# A helical minibinder against a DUF551 protein

The target was a DUF551 domain-containing protein from the Klebsiella/Raoultella group. Its site comprised a few strands, a long loop and a short helix, with exposed hydrophobic side chains bordered by charged ones.

Target sequence: MSLPISNKALRELHKDTEYMLGLRGPAIDKEWWERVHSVVVELQERRKADSEPVMSFYRDGIEAAAKWLDQQREAYDSEHGWSDPDTGMFEFGNDAQRDYSSTLEELAEGIRALHPNAGNSPVIPDTWIPVSERMPEDEQEVLTINRMGHRFVSFFDKHSGLFFDWLDAPVACNIEHVLVTHWMPLPAAPQEVKP

Starting binder: MSKEEMDRILKEMVKKMMAKFSKKIGKYAKSPEEIEELIELAAQLGIANAYRFFKSKGYDPDEEDYEKIEKAFEKMKEKLKKKFQ

The predicted pose of the binder on its target:
């Protein structure tokens, strides 16, 4: 009696199929490998749909925990850190404080990585624009995503072709900004919320 | 802003960027090719950041100033390459 193919084995087969489709040469039967690829993709989508209610709760819980850690870091940074007016870098009073803030960031990242689709953030709207196709307008404030999956609100500088924080400081950028792959316009601001 | 103030701020900017970028390059790069790519992009980012900052303070860099800025970040790039060789 045979068991269904495991999800791990299915992912490995998907990778093998993509490898074979990437090869060049007359000996590669691309029609056959395209059929295998289609079957593999359809099975993955069907298994995802069958498990989606459970996966949705699990993903929501993971994101809620990660957001809580992000909030702890923001509060910590607000209390213990500052922007250096000469350099624009965010500074702390000592290395222990800096390390603590970095640890909170790493913990949140680690929590998000527990999700089976760790590289899949919240649903990406169809309006994501590759930087290879089109750049924003000069000084346009946009949502960016880099090739590590990090998202930032950034301003586009048309002269350099790079993205920056809008903070008018000597260092208004991080290495993460330089690897932006896509951008999209910001959504409208939420309505005013009264206390 | 005087040329002496620009020179001082540029030196501090390069020093702080060098320290920050070397740590992040080590964290994110997965291959020698990515190390070199990130080093090149870090230099481009540093030059652009300097231009934006000095202009935001009302300083209009002349050709000599542009050359100073570019040379400073070229030196940063060379130091980063040695660090990751």
């Amino acid at each position: 009696m045979s068991l269904p193919i495991s999800n791990k084995a299915l992912r490995e087969l998907h990778k093998d199929t993509e490898y074979m489709l990437g090869l060049r040469g007359p000996a590669i039967d691309k029609e056959w490998w395209e059929r295998v690829h289609s079957v593999v993709v359809e099975l993955q989508e069907r298994r995802k749909a069958d498990s989606e209610p459970v996966m949705s709760f699990y993903r929501d819980g993971i994101e809620a925990a990660a957001k809580w850690l992000d909030q702890q870091r923001e509060a910590y940074d607000s209390e213990h850190g500052w922007s250096d007016p000469d350099t624009g870098m965010f500074e702390f009073g000592n290395d222990a404080q800096r390390d603590y803030s970095s640890t909170l960031e790493e913990l949140a990242e680690g929590i998000r990585a527990l999700h089976p689709n760790a590289g899949n953030s919240p649903v990406i709207p169809d309006t994501w624009i590759p930087v290879s196709e089109r750049m924003p307008e000069d000084e346009q404030e946009v949502l960016t995503i880099n090739r590590m999956g990090h998202r930032f609100v950034s301003f586009f500088d048309k002269h350099s072709g790079l993205f920056f924080d809008w903070l008018d400081a000597p260092v208004a950028c991080n290495i993460e900004h330089v690897l932006v792959t896509h951008w999209m316009p910001l959504p409208a601001a939420p309505q005013e919320v009264k206390p | 802003m005087s040329k002496e103030e620009m020179d001082r701020i540029l030196k501090e900017m390069v020093k702080k960027m060098m320290a920050k970028f070397s740590k992040k390059i080590g964290k994110y790069a997965k291959s020698p090719e990515e190390i070199e790519e990130l080093i090149e992009l870090a230099a481009q980012l540093g030059i652009a950041n300097a231009y934006r900052f000095f202009k935001s303070k009302g300083y209009d860099p002349d050709e000599e100033d542009y050359e100073k800025i570019e040379k400073a970040f070229e030196k940063m790039k060379e130091k980063l390459k040695k660090k990751f060789q």

The binder had 85 residues, so every higher residue number belongs to the target; all lower ones mentioned here are the binder's. Nothing was measured in a lab: structures and outcomes alike were computed. Each step modified the reference, the best design up to that point, and its changes were kept only if the variant did better.

## Helix 2 and the surface around target F164

Step 1. The predicted outcome of K16L/L45Y/R52K for target engagement was a loss. Binder L45 had nestled among target L162, F164, C173 and V178, while K16 and R52 paired with E91 and D157. Tyrosine may have crowded that patch, and leucine cannot form a salt bridge, but the variant had no reliable pose to inspect.

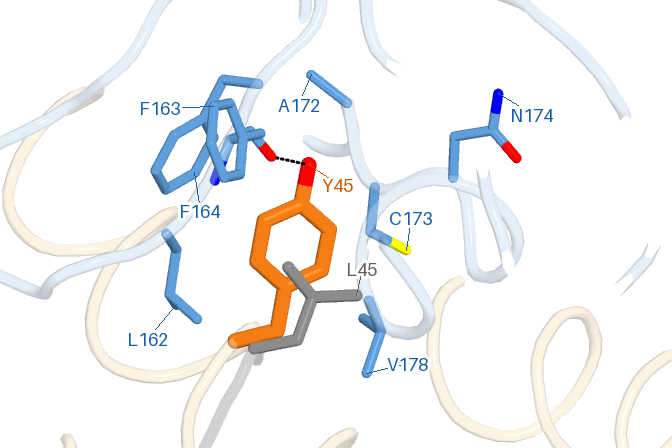
L45Y near target L162, F164 and V178, with the old side chain gray, the new one orange and target residues blue. Each close-up shows one of several predicted models, with close polar atoms joined by dashes; the text goes by what most predictions agree on, which may be fewer bonds.

Step 2. Once L45H/N49Y was in the sequence, predicted affinity was lower. Both original residues had touched target F164 and C173, and N49 had hydrogen-bonded to the backbone of P170 and A172. The new arrangement was uncertain, and neither change could be singled out.

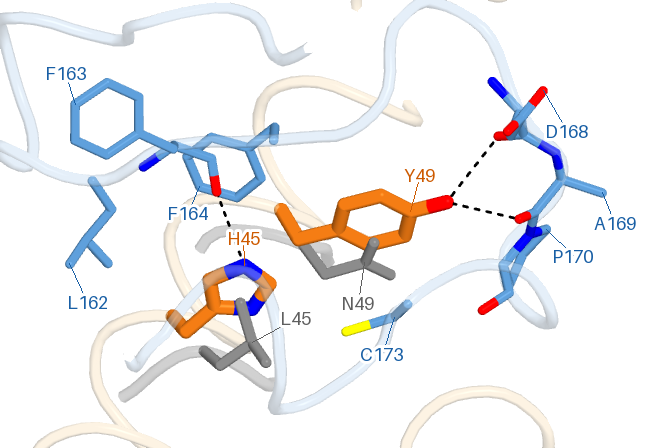
L45H/N49Y beside target F164, P170 and C173.

Step 3. Variant K16Y/R52Y/F53Y, modelled against the target, lost affinity. It gave up the charges that paired with E91 and D157, and added a hydroxyl to the ring lying on A169 and P170. The missing charges were a plausible cause, though the binder could not be placed with confidence.

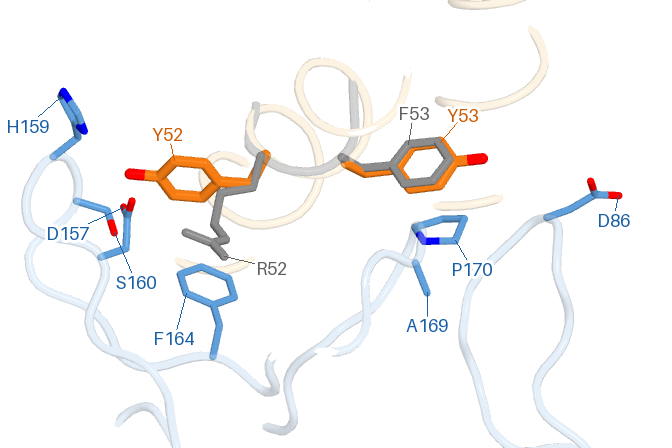
R52Y/F53Y overlaid on the earlier pose, near target D157, F164 and P170.

Step 4. Between F21I/S56R and the reference, predicted binding favored the reference. Binder F21 had rested on target I175, and S56 had only grazed D168. Arginine might in principle have reached that aspartate, but no dependable complex emerged to show it.

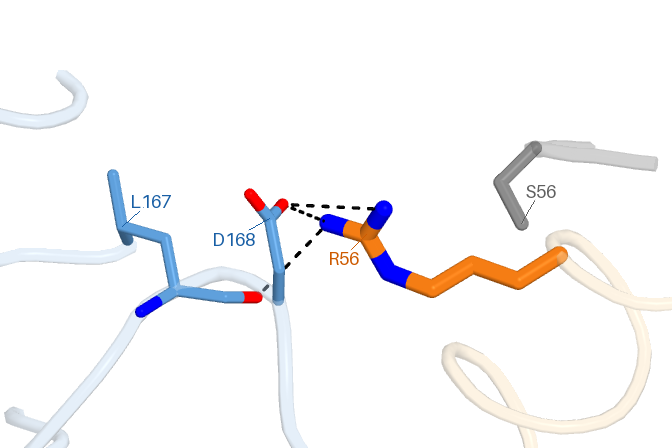
S56R beside target L167 and D168.

## Around the target's short helix

Step 5. For target engagement, F21I/Y28W/R52N was a computed loss. Binder F21 and Y28 had shared I175, with Y28 also touching M148 and hydrogen-bonding to E176. The new contacts were unresolved, but the hydroxyl at 28 and the charge facing D157 were both gone.

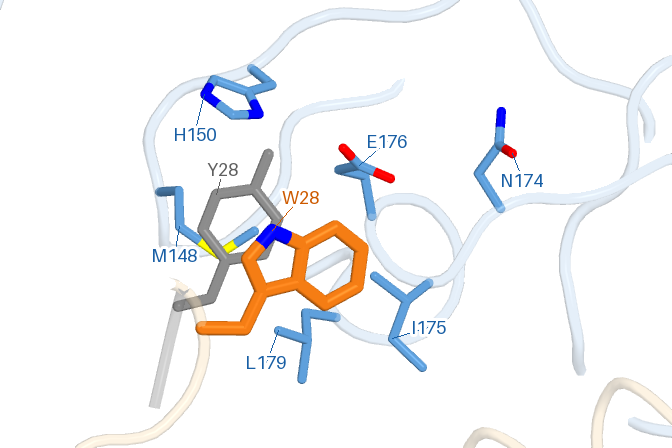
Y28W overlaid on the earlier pose, near target M148, I175 and E176.

Step 6. With M13R/E34R in place, expected affinity fell. Binder M13 had lain against target P170, and E34 had brushed R147. Putting positive charge beside a nonpolar ring and beside another arginine could both be costly, although the pose was too doubtful to tell.

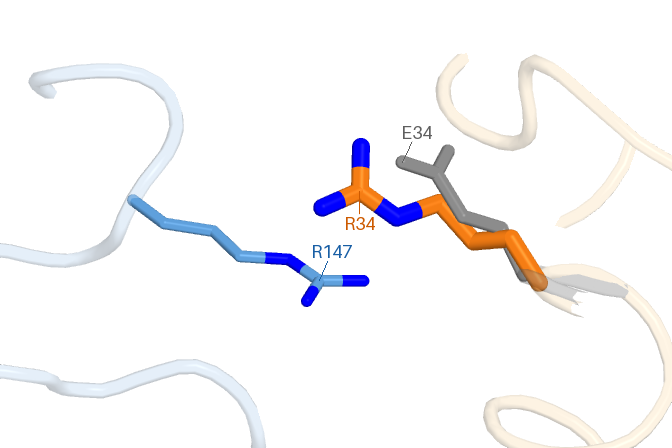
E34R overlaid on the earlier pose, beside target R147.

Step 7. Variant F21H/Y28F showed a loss in modelled affinity. It made one neighbor of target I175 more polar and took the hydroxyl from the other, which had bonded to E176. Keeping two aromatic rings was not enough to preserve a well-defined complex.

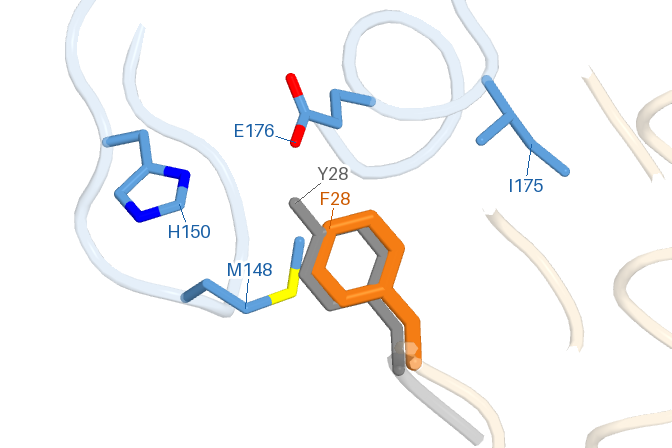
Y28F near target M148, I175 and E176.

Step 8. K24Y/Y28M trailed the reference in predicted binding. Binder K24 and Y28 had both covered I175 and engaged E176, by a salt bridge and a hydrogen bond respectively. Replacing both partners of that glutamate may explain why no convincing pose was found.

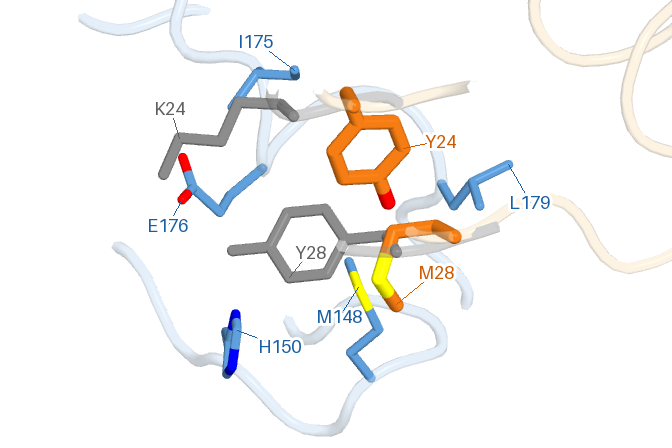
K24Y/Y28M near target M148, I175 and E176.

Step 9. The computed result of L38D/R52N was weaker engagement. Binder L38 had met target L179, an unsuitable partner for a carboxylate, and asparagine lacked the charge that R52 offered D157. Either could have mattered; the variant's placement remained unclear.

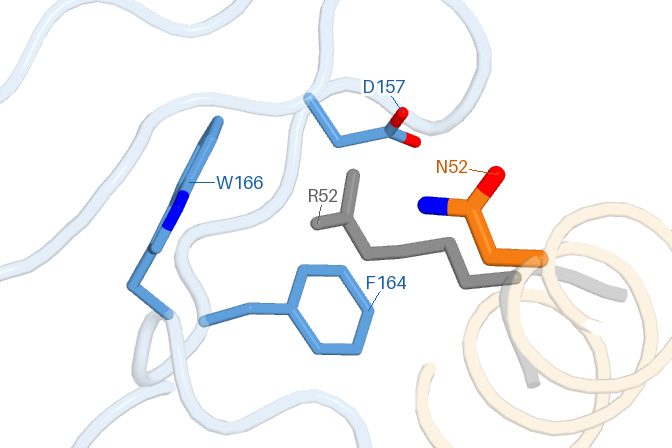
R52N overlaid on the earlier pose, near target D157, F164 and W166.

## The target's strands and adjoining loop

Step 10. Once M1P/F21N/L45H was in the sequence, predicted affinity was higher, and this became the reference. H45 kept leucine's contacts with L162, F164 and V178, reached N174 and H177, and hydrogen-bonded to the F163 backbone. N21 still touched I175 and bonded to N174, while position 1 had no lasting contact before or after.

The binder shifted: Y28 traded its bond to E176 for a backbone bond with R147, and N49 lost its bond to P170. The new polar contacts probably helped, but no change was isolated, and L45H had been part of a loss in step 2.

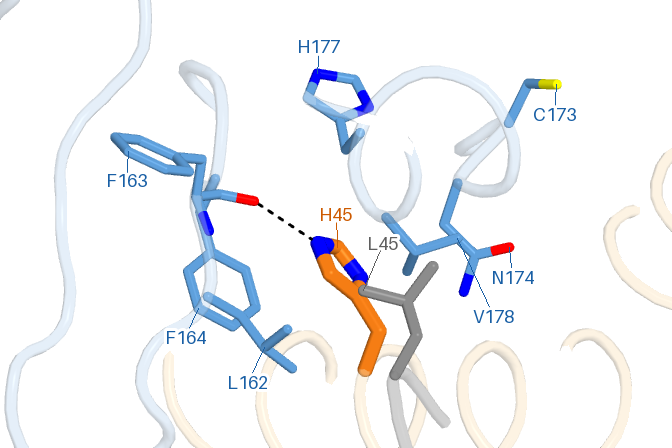
L45H among target L162, F163, F164, N174, H177 and V178.

Step 11. Variant I25L/K30H/R52D suffered a large loss in computed affinity. Binder I25 had touched I175, K30 had sat near the like-charged R147, and R52 had by now bridged both E139 and D157. No trustworthy pose remained, but an aspartate between two target acids was the likeliest problem.

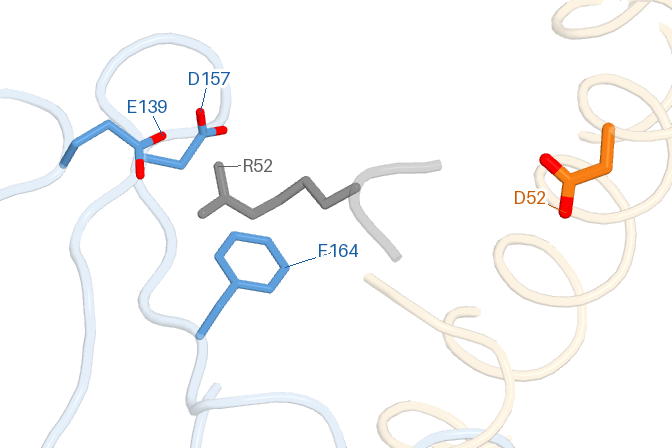
R52D overlaid on the earlier pose, near target E139, D157 and F164.

Step 12. Against the reference, A48V/N49Y had a large advantage in predicted binding and replaced it. Both old side chains had packed only against F164. V48 added S160, while Y49 spread across L167, V171 and A172 and hydrogen-bonded to the A169 backbone. As the pose moved, N21 settled against N174 and R52 left F164.

Fuller coverage of the loop plausibly drove the gain. Yet H45 with Y49 had lost in step 2, so their value apparently depended on their surroundings, perhaps N21 or V48.

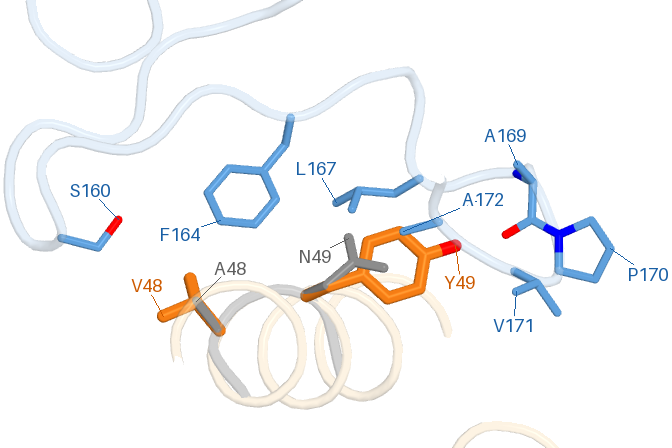
A48V/N49Y near target S160, F164, L167 and A169, with the old binder overlaid on the new pose.

## Helix 1 along target V171 and E176

Step 13. The modelled outcome of K16I/E34D for engagement was a large loss. I16 still touched V171 and D34 still paired with R147, so the local contacts did not explain it. The binder moved, and N21 lost its packing against N174, though hydrogen bonds formed elsewhere.

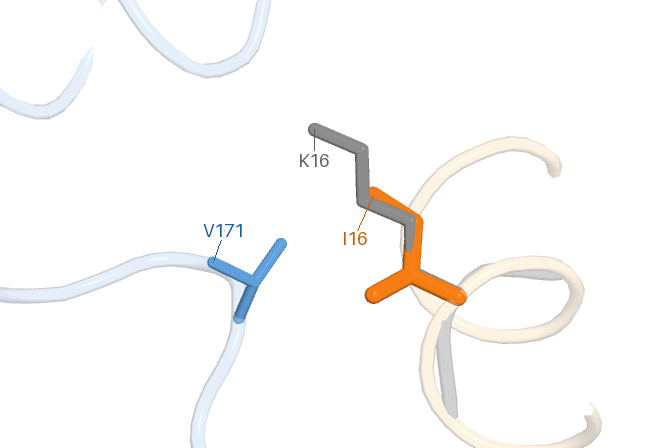
K16I beside target V171, with the old binder overlaid on the new pose.

Step 14. With K24F/Y49Q introduced, predicted affinity was far lower. In a shifted pose, F24 lay on I175 and E176 without lysine's salt bridge. Q49 retained only F164, giving up tyrosine's loop contacts and backbone bond. Both losses may have contributed.

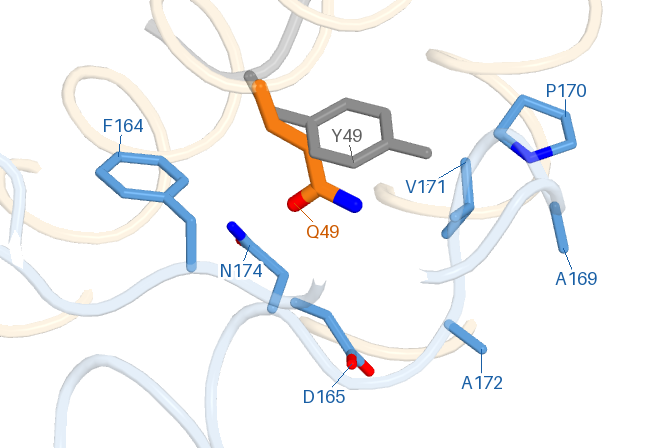
Y49Q near target F164, A169, V171 and A172.

Step 15. Variant K16R/K24Y/V48M showed a steep drop in expected affinity. R16 scarcely reached V171, and M48 merely matched valine's partners. Y24 added M148 and C173 but forfeited the E176 salt bridge, and the repositioned binder lost the bond from H45 to N174. Broader packing at 24 apparently could not compensate.

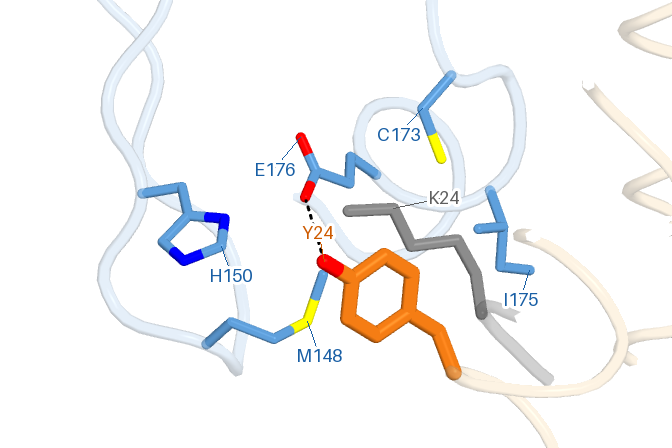
K24Y among target M148, C173, I175 and E176.

## The end of helix 2 and target L167

Step 16. Compared with the reference, F53W/S56K had the advantage in predicted binding and was kept. F53 had touched only L167; W53 also covered A169 and P170 and hydrogen-bonded to the L167 and A169 backbone. Where S56 had skimmed L167, K56 lay against it, bonded to the W166 backbone and paired with D168. The pose shifted, taking V48 off S160, but the added hold on the loop seemingly outweighed that.

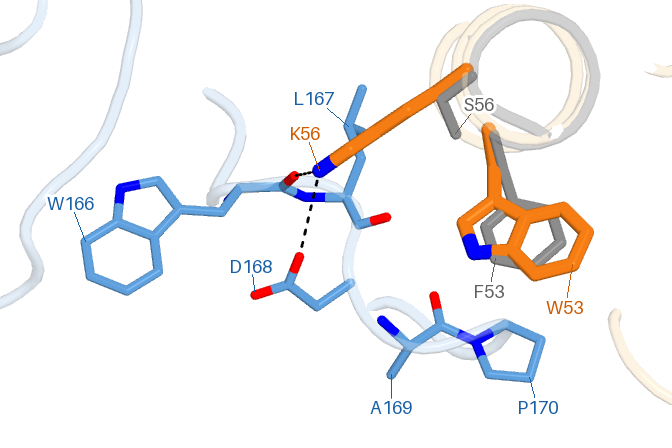
F53W/S56K along target W166 to P170, with the old binder overlaid on the new pose.

## What this target wants from a binder

The best design carried M1P/F21N/L45H/A48V/N49Y/F53W/S56K. Its interface was modelled with confidence, and its predicted binding was far better than the start's.

Final binder: PSKEEMDRILKEMVKKMMAKNSKKIGKYAKSPEEIEELIELAAQHGIVYAYRWFKKKGYDPDEEDYEKIEKAFEKMKEKLKKKFQ

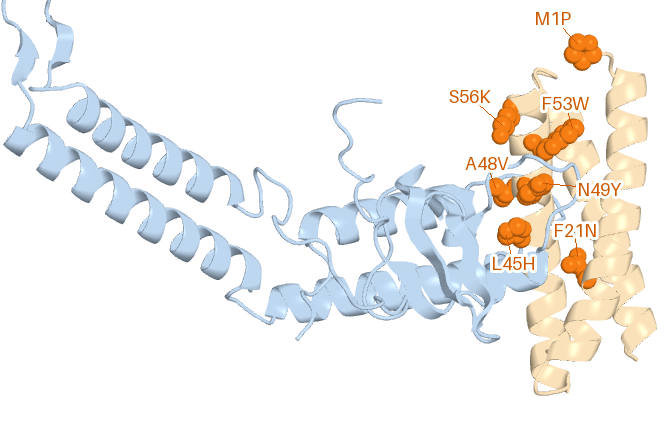
The final complex, with the target pale blue, the binder pale orange and changed side chains as orange spheres.

The predictions favored side chains that both packed and hydrogen-bonded, especially to the target's backbone. On binder helix 2, that meant histidine at 45 beside F163, and large aromatics with polar groups at 49 and 53 over the L167 to A172 loop. Aliphatic residues at 38, 41 and 48 covered L179, V178 and F164. On helix 1, methionines at 13 and 17 met the loop, and a small amide at 21 engaged N174.

Around the edge, the favored design matched charges: binder K24 with target E176, E34 with R147, R52 with E139 and D157, and K56 with D168.

The predictions argued against acids at 38 or 52 and against replacing K16, K24, Y28 or R52, although all of these were tried only alongside other changes. They also cautioned against discarding a residue after one loss, since H45 and Y49 fared poorly together in the starting background and ended up central to the interface.